The surface covered by this antibody Fv consisted mainly of a helix and the loop after it, with charged and nonpolar side chains lying close together. It belonged to a Streptomyces peptidoglycan hydrolase-like protein with a peptidoglycan-binding domain. All structures and outcomes here were computed, and none was tested by experiment.

Target sequence: MLRRGDTGPEVTELQLRLRQLNLYGDRIDGTYTRPVEDAVRAYQLARGILTDPLGEYGPATRKTLESETRKP

Starting design: VH: EVQLVQSGAEVKKPGESLKISCKGSGYSFTSYPIGWVRQMPGKGLEWMGIINPGDSNTRYSPSFQGQVTISADKSITTAYLQWSSLKASDTAMYYCARNDFTLTTEKNALWGQGTLVTVSS VL: DIVMTQTPLSSPVTLGQPASISCRSSQSLLLLGRYNLLSWLQQRPGQPPRLLIYEASNRASGVPDRFSGSGAGTDFTLKISRVEAEDVGVYYCMQLFQFPLTFGGGTKVEIK

In silico complex, binder last:
């Protein structure tokens, strides 16, 4: 589970995958900022992901995102 | 063609159970959530809840939590709305809709034709 | 919950004249600094709702260009430049920003 304020290589990967979908266009810096939270929320709404908190990158959101993006 | 087809009108008595259906066709059923919307006679639209047919997870409006059950059977591409014990105040038109999330290439909201439920003693 | 306040409740209009419907949300619907997650729906008498406008300003397929949407953040407007008889019905705004999804109370457009 990643959320606002988290940092690290998993956040970097998330940013890169969200960029592939044109949901994230800010810095690829490994920091879970408001733009990352907004992109995750947008993705969850677009895919009907109902089990993770909106704006937080949980197991359901990760599974779906990884299935439709390339590993960076 | 892409469509949502709902089950026919129902006339019921208070206390009876009911399960109405919404069949999706012409698209990947498990890729898009199905929502349910109530419209009481002469009134506006009320969002009841939503289901992801891929994993059957649901989210309800607070006004409908515990009042209805939303479910889906992905093997027959069908979503359901059900009551265990109907009340006269459940008399309404019920619509299913594929959600209108417009950040993707899918620009069309799909609405079923509606199912009229009449509950009277 | 995001509250959607829609005005007017009723909009009687002379054929060929414009109509304007307002929708206000209790919080911003702006996502990623660019997407306003607001839709406008039309419900003609006896019919299911249909999508008119998505993302505040984009017309859905098959919607005549006399329909236009504008606004951002918390204030949104649907305009019909020249009302025709087929435009009679109830119009709803709907936010898609967060669960539960919520509608405005509706605006009845009718010919006077």
């Amino acid at each position: 589970m990643l959320r606002r304020g988290d940092t690290g290589p998993e956040v970097t990967e998330l940013q890169l995958r969200l960029r592939q979908l044109n949901l994230y266009g800010d810095r690829i810096d490994g920091t879970y900022t408001r733009p990352v939270e907004d992109a995750v929320r947008a993705y969850q709404l677009a895919r009907g992901i109902l089990t993770d908190p909106l704006g937080e990158y949980g197991p359901a959101t990760r599974k779906t995102l990884e299935s439709e993006t390339r590993k960076p | 063609e892409v469509q949502l087809v709902q089950s026919g009108a129902e006339v019921k008595k208070p206390g009876e159970s009911l399960k109405i259906s919404c069949k999706g066709s012409g698209y990947s059923f498990t890729s898009y959530p199905i929502g349910w919307v109530r419209q009481m006679p002469g009134k506006g639209l009320e969002w009841m809840g939503i289901i992801n047919p891929g994993d059957s997870n649901t989210r309800y409006s607070p006004s409908f939590q515990g009042q209805v059950t939303i479910s889906a059977d992905k093997s027959i591409t069908t979503a359901y709305l059900q009551w265990s014990s109907l009340k006269a105040s459940d008399t309404a038109m019920y619509y299913c809709a594929r959600n209108d999330f417009t950040l993707t290439t899918e620009k069309n909201a799909l609405w079923g034709q509606g199912t009229l439920v009449t509950v009277s003693s | 919950d995001i509250v959607m306040t829609q005005t007017p409740l009723s909009s009687p209009v002379t054929l060929g004249q414009p109509a304007s419907i307002s929708c206000r949300s209790s919080q911003s619907l702006l996502l990623l600094g660019r997407y306003n997650l607001l839709s406008w729906l039309q419900q003609r008498p006896g019919q299911p709702p249909r999508l008119l406008i998505y993302e505040a300003s984009n017309r859905a397929s098959g919607v005549p260009d006399r329909f236009s949407g504008s606004g951002a953040g918390t204030d949104f407007t649907l305009k019909i430049s020249r009302v025709e008889a087929e435009d009679v019905g109830v119009y709803y705004c709907m936010q898609l920003f967060q669960f539960p999804l919520t509608f405005g109370g509706g605006t009845k457009v009718e010919i006077k």

Numbering is sequential along each chain, and binder residues are marked VH or VL.

The first candidate made the edit VL F99V in CDR-L3. The starting design, as the initial running best, had no reliable pose, so the contacts of VL Phe99 were unknown. The variant was predicted to associate less readily. It too lacked a reliable pose, leaving no contacts to explain the result.

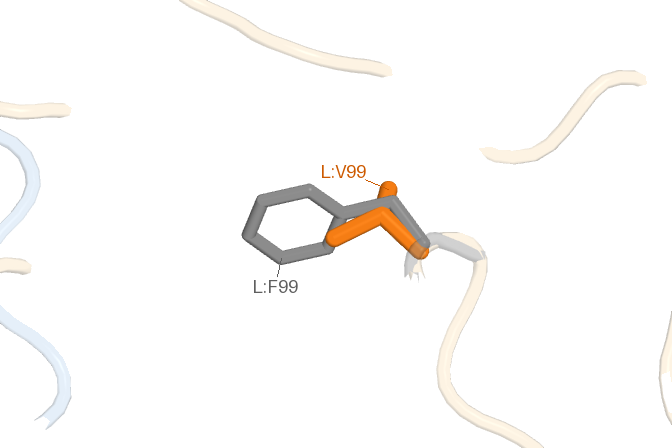
VL F99V, with the old binder laid onto the new pose, the old side chain gray and the new one orange; target residues, blue in close-ups, were too distant to draw. In every panel, a dashed line is a polar contact in that particular model; a bond that most other predictions lack is treated as absent in the text.

VL L31Y put a large aromatic ring in CDR-L1, replacing a leucine whose partners were also unknown. The modelled complex appeared less stable than the running best. Its pose remained uncertain, so excess bulk was only a possible cause.

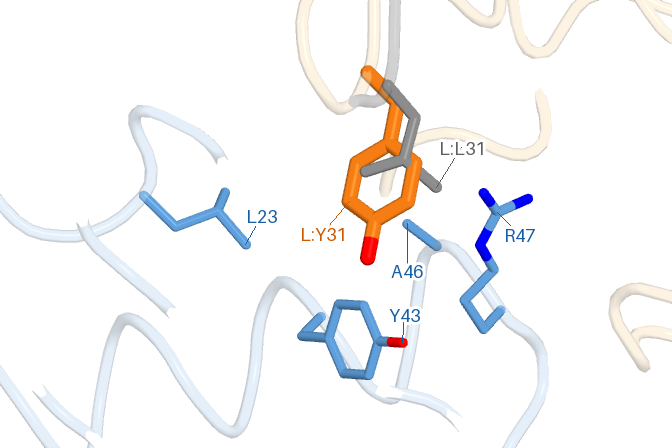
VL L31Y near target Leu23, Tyr43, Ala46 and Arg47, with the old binder laid onto the new pose.

VH I51P replaced a CDR-H2 isoleucine with no assignable contacts. Predicted binding deteriorated, and no dependable pose emerged. Proline lacks a backbone amide hydrogen and may have disturbed the strand leading into the loop.

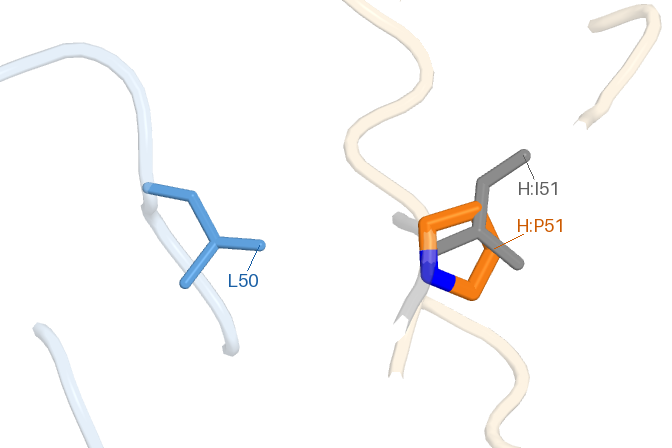
VH I51P beside target Leu50.

VL L31V shortened the CDR-L1 leucine, still without known partners, by one carbon. This candidate was predicted to associate far more readily and became the running best. The binder now took a defined pose, with VL Val31 against target Asp38. A compact, beta-branched side chain probably let the loop settle against the helix where leucine and tyrosine fitted poorly.

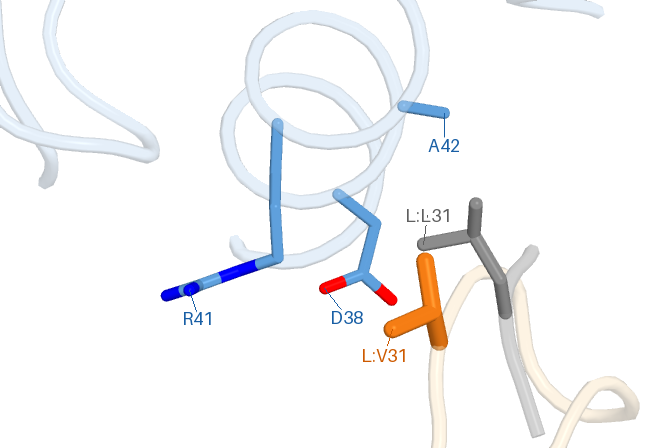
VL L31V with target Asp38, Arg41 and Ala42.

With VL Val31 carried forward, VH R59V removed a CDR-H2 arginine that hydrogen-bonded to the backbone of target Leu50. The computed complex appeared far less stable than the running best and lost its defined pose. Valine has neither the reach nor the side-chain donors for that bond, which likely explained the loss.

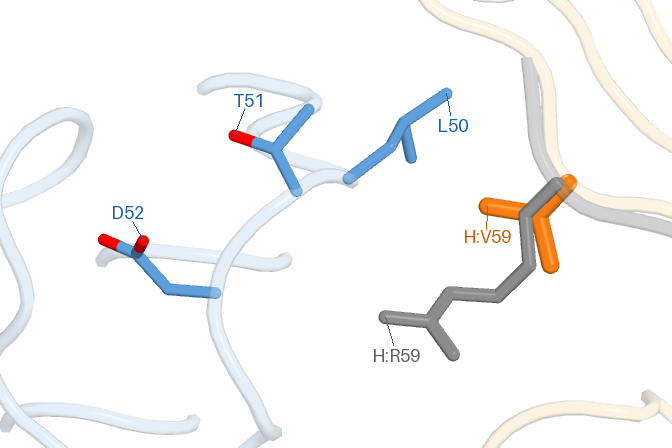
VH R59V with target Leu50, Thr51 and Asp52.

VH F101M changed a CDR-H3 phenylalanine that rested on target Leu45. Predicted binding deteriorated sharply, and the binder could not be placed reliably. Methionine is also hydrophobic, so the contact seemed to depend on the ring's shape or rigidity as well.

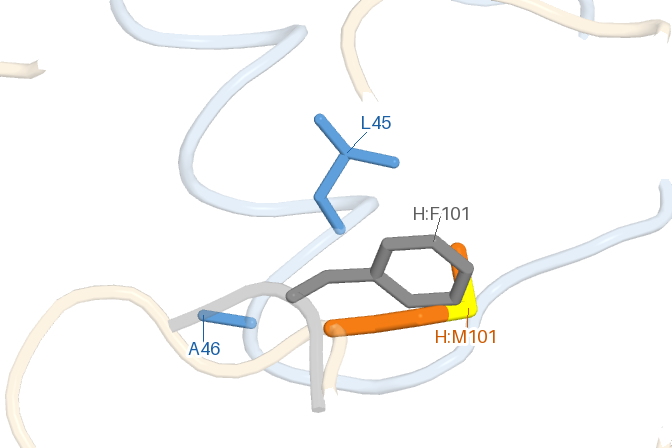
VH F101M with target Leu45 and Ala46.

VH L103Y enlarged a CDR-H3 leucine that only grazed target Ala42. The variant was predicted to associate far less readily than the running best and had no settled pose. So faint a contact did not explain the drop, though tyrosine may have been too large or too polar here.

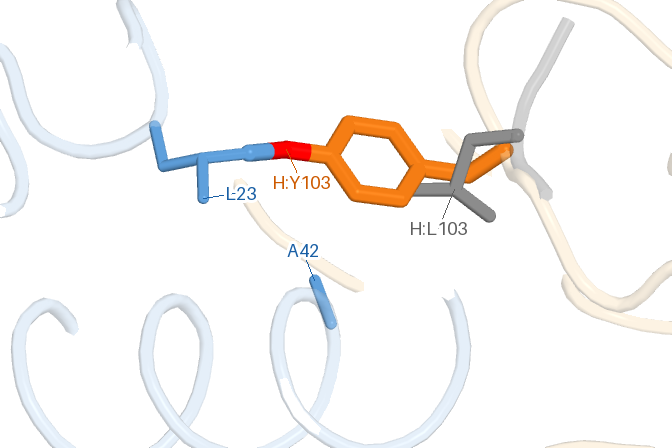
VH L103Y with target Leu23 and Ala42.

VL F97Y added a hydroxyl to a CDR-L3 phenylalanine that lay against target Arg41 and hydrogen-bonded to it through the binder backbone. The modelled complex appeared much less stable than the running best, and its pose became uncertain. Tyrosine could in principle keep both interactions, which suggested that the hydroxyl itself was poorly accommodated.

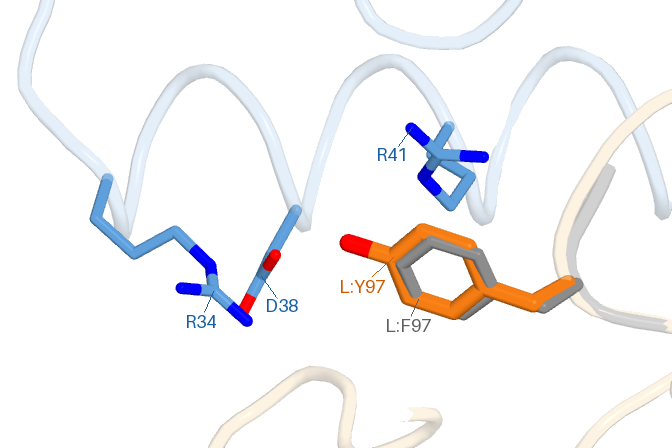
VL F97Y with target Arg34, Asp38 and Arg41.

VH F101R put a positive charge in place of the ring on target Leu45. Computed binding deteriorated greatly, leaving no trustworthy pose. Charge is costly to bury against leucine, but given the methionine result, losing the ring was the likelier common cause.

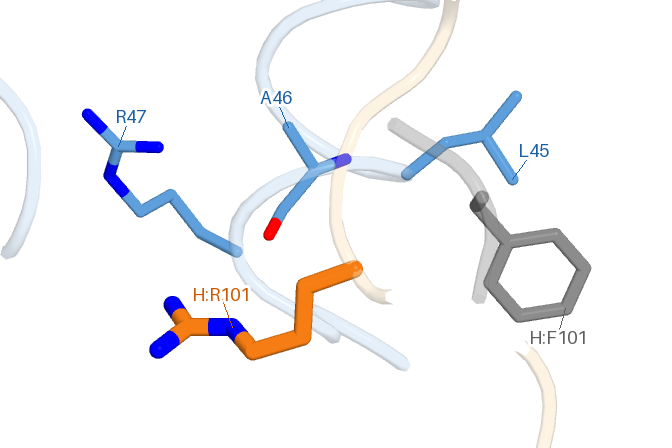
VH F101R laid onto the earlier design's pose, with target Leu45, Ala46 and Arg47.

VH N52P replaced a CDR-H2 asparagine that hydrogen-bonded to the backbone of target Gly48 and leaned on target Leu50. The candidate was expected to associate far less readily than the running best, and its placement was unresolved. Proline could not donate that bond and may also have bent the loop.

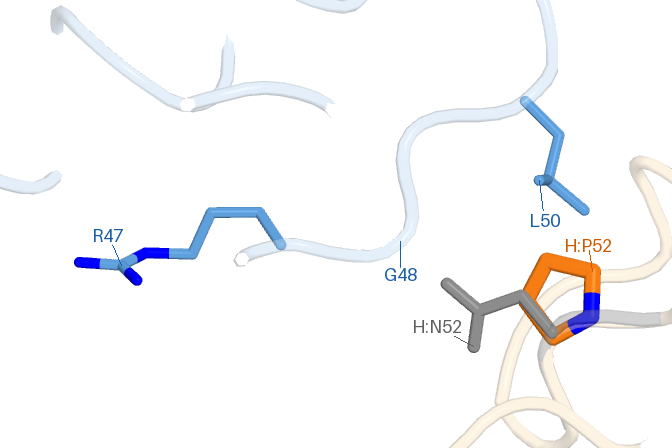
VH N52P laid onto the earlier design's pose, with target Arg47, Gly48 and Leu50.

VH N57L swapped the CDR-H2 asparagine lying against target Thr51 for a nonpolar residue of similar size. The predicted complex appeared far less stable than the running best, with no clear pose. The amide perhaps suited this polar edge, although the packing contact alone did not account for so large an effect.

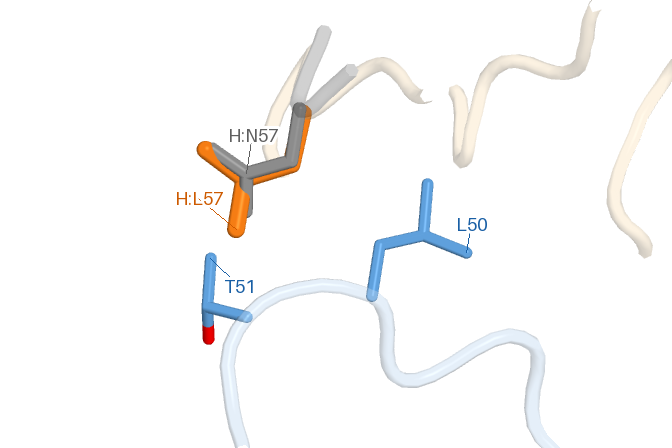
VH N57L with target Leu50 and Thr51.

VL L32I moved the branch point of a CDR-L1 leucine that sat against target Asp38 and Ala39, its backbone hydrogen-bonded to the aspartate. Modelled binding deteriorated steeply, and the pose was no longer dependable. Branching nearer the main chain may have upset both the packing and the bond.

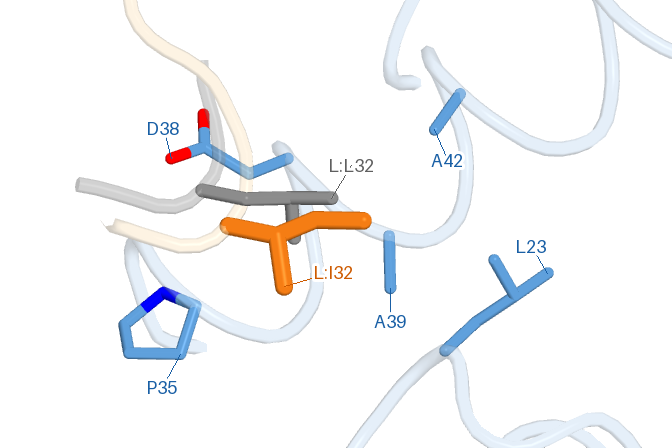
VL L32I with target Leu23, Pro35, Asp38, Ala39 and Ala42.

VL L37F enlarged a CDR-L1 leucine that just brushed target Leu45. The variant was predicted to associate much less readily than the running best and could not be positioned with confidence. That marginal contact offered little explanation, though the ring might have crowded neighboring binder loops.

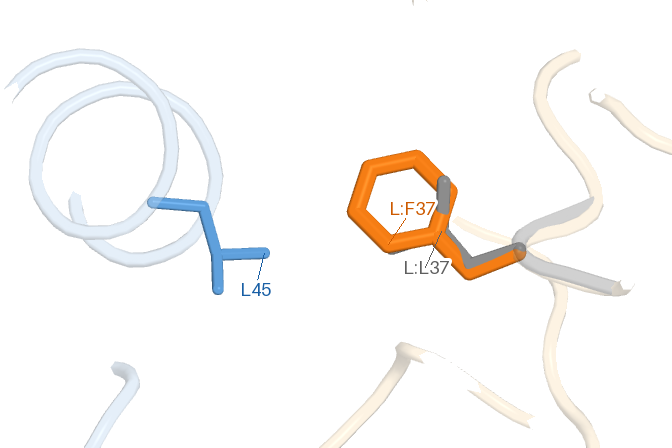
VL L37F laid onto the earlier design's pose, with target Leu45.

VH E106F replaced a CDR-H3 glutamate that had no consistent contact with the target. The modelled complex appeared far more stable, and this candidate became the running best. VH Phe106 lay against target Ala42 and Leu45, while VH Leu103 gained packing with target Leu23, Tyr43 and Ala46. Trading a charge for a ring probably let the whole loop seat more closely on this nonpolar face.

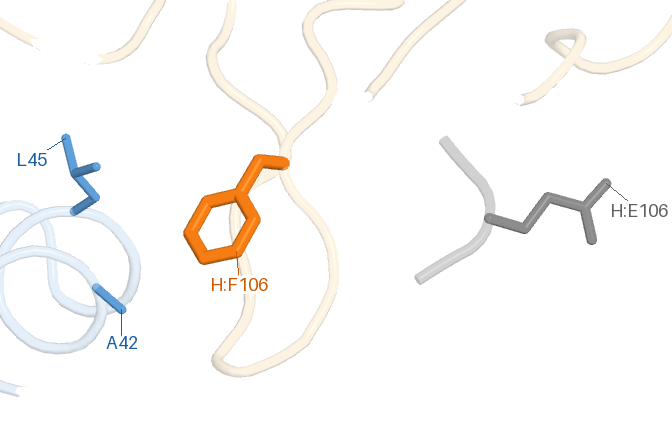
VH E106F with target Ala42 and Leu45, the old binder laid onto the new pose.

With VL Val31 and VH Phe106 retained, VH L103D changed the leucine now nestled among target Leu23, Tyr43, Ala46 and Arg47. Predicted binding deteriorated severely, and no reliable pose remained. Burying a carboxylate likely cost more than the nearby arginine could repay. Together with the earlier tyrosine, this suggested a preference for a medium-sized aliphatic side chain.

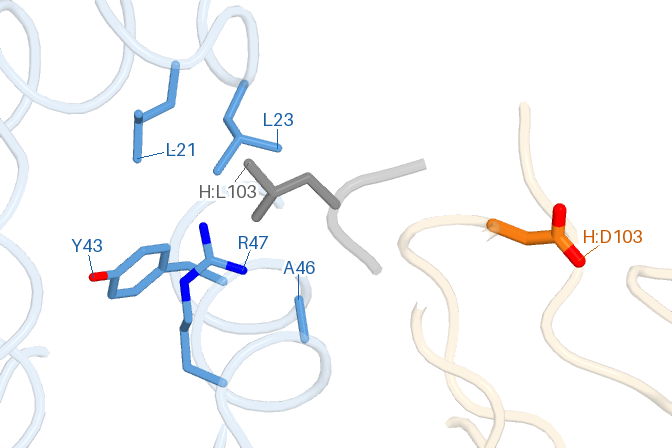
VH L103D laid onto the earlier design's pose, with target Leu21, Leu23, Tyr43, Ala46 and Arg47.

VL V31F placed a ring where valine met target Asp38. The candidate was predicted to associate far less readily than the running best, and its pose was undefined. Leucine, tyrosine and phenylalanine had all fared worse than valine, consistent with limited room beside the helix.

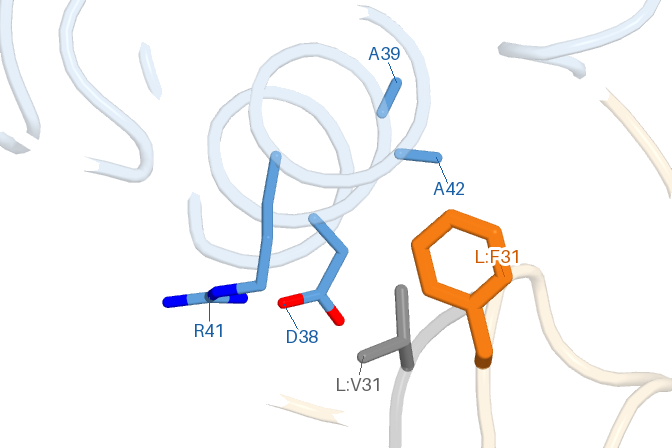
VL V31F with target Asp38, Ala39, Arg41 and Ala42.

VL Q98D altered a CDR-L3 glutamine that only skimmed target Arg41 and Leu54. The computed complex appeared more stable, making this candidate the running best. VL Asp98 formed a salt bridge with target Arg41, and that charge pairing plausibly supplied the gain.

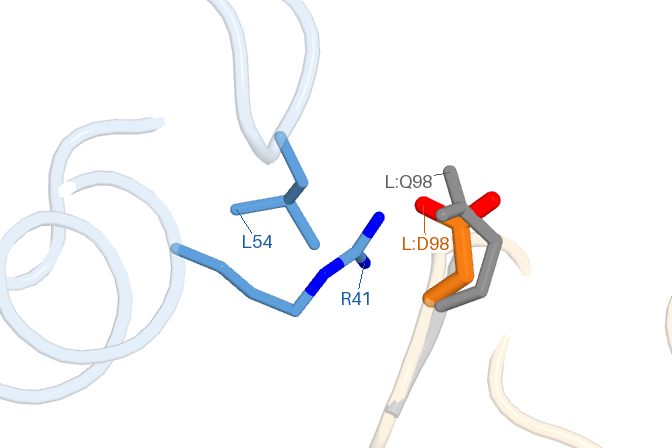
VL Q98D with target Arg41 and Leu54.

On that background, VH T58P replaced a CDR-H2 threonine in glancing contact with target Leu50. Predicted binding deteriorated. The proline made no steady contact with the target and may have strained the backbone between VH Asn57 and VH Arg59, both interface residues.

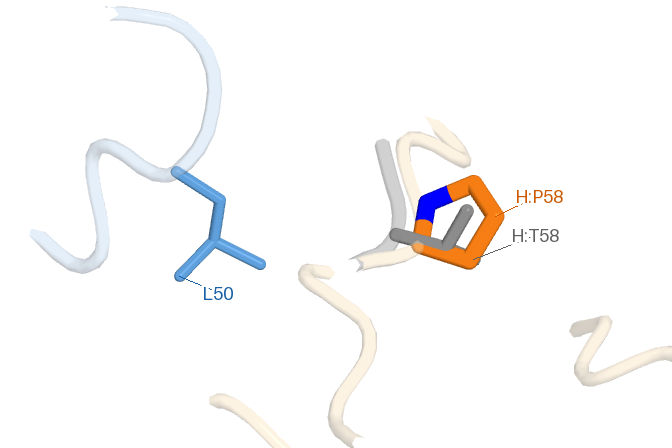
VH T58P beside target Leu50.

The best design overall carried VL L31V, VH E106F and VL Q98D. It ranked far above the starting design in predicted binding, and its interface was modelled with confidence.

Final design: VH: EVQLVQSGAEVKKPGESLKISCKGSGYSFTSYPIGWVRQMPGKGLEWMGIINPGDSNTRYSPSFQGQVTISADKSITTAYLQWSSLKASDTAMYYCARNDFTLTTFKNALWGQGTLVTVSS VL: DIVMTQTPLSSPVTLGQPASISCRSSQSLLVLGRYNLLSWLQQRPGQPPRLLIYEASNRASGVPDRFSGSGAGTDFTLKISRVEAEDVGVYYCMQLFDFPLTFGGGTKVEIK

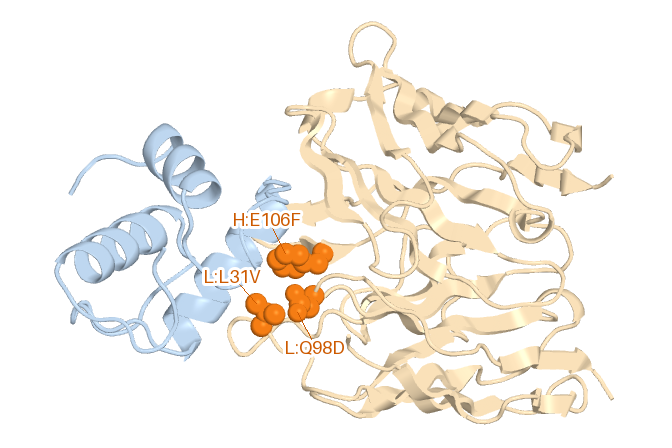
The whole final complex, with the target pale blue, the binder pale orange and the side chains that differ from the start as orange spheres.

The predictions favored a binder that covered the nonpolar face of the target helix with CDR-H3. That meant phenylalanine at VH 101 against target Leu45, phenylalanine at VH 106 against target Ala42 and Leu45, and leucine at VH 103 among target Leu23, Tyr43, Ala46 and Arg47. Beside target Asp38 they favored a compact valine at VL 31 and leucine at VL 32. Target Arg41 was best met by the ring and backbone of VL Phe97 and an acidic side chain at VL 98. Along the target loop, the models preferred polar residues in CDR-H2, with VH Asn52 and VH Arg59 bonding to the backbone of target Gly48 and Leu50, respectively, and VH Asn57 against target Thr51. Nonpolar packing completed that edge, as VL Phe99 covered target Leu50 and Leu54, and VH Ile50, which was never varied, also met target Leu50.

The predictions disfavored charge at the nonpolar CDR-H3 positions, added bulk at VL 31 or VL 37, valine at VL 99, and proline or the loss of polar contact residues in CDR-H2. Even the conservative edits VH F101M, VL F97Y and VL L32I carried large predicted costs, so side-chain shape appeared to matter alongside chemical class.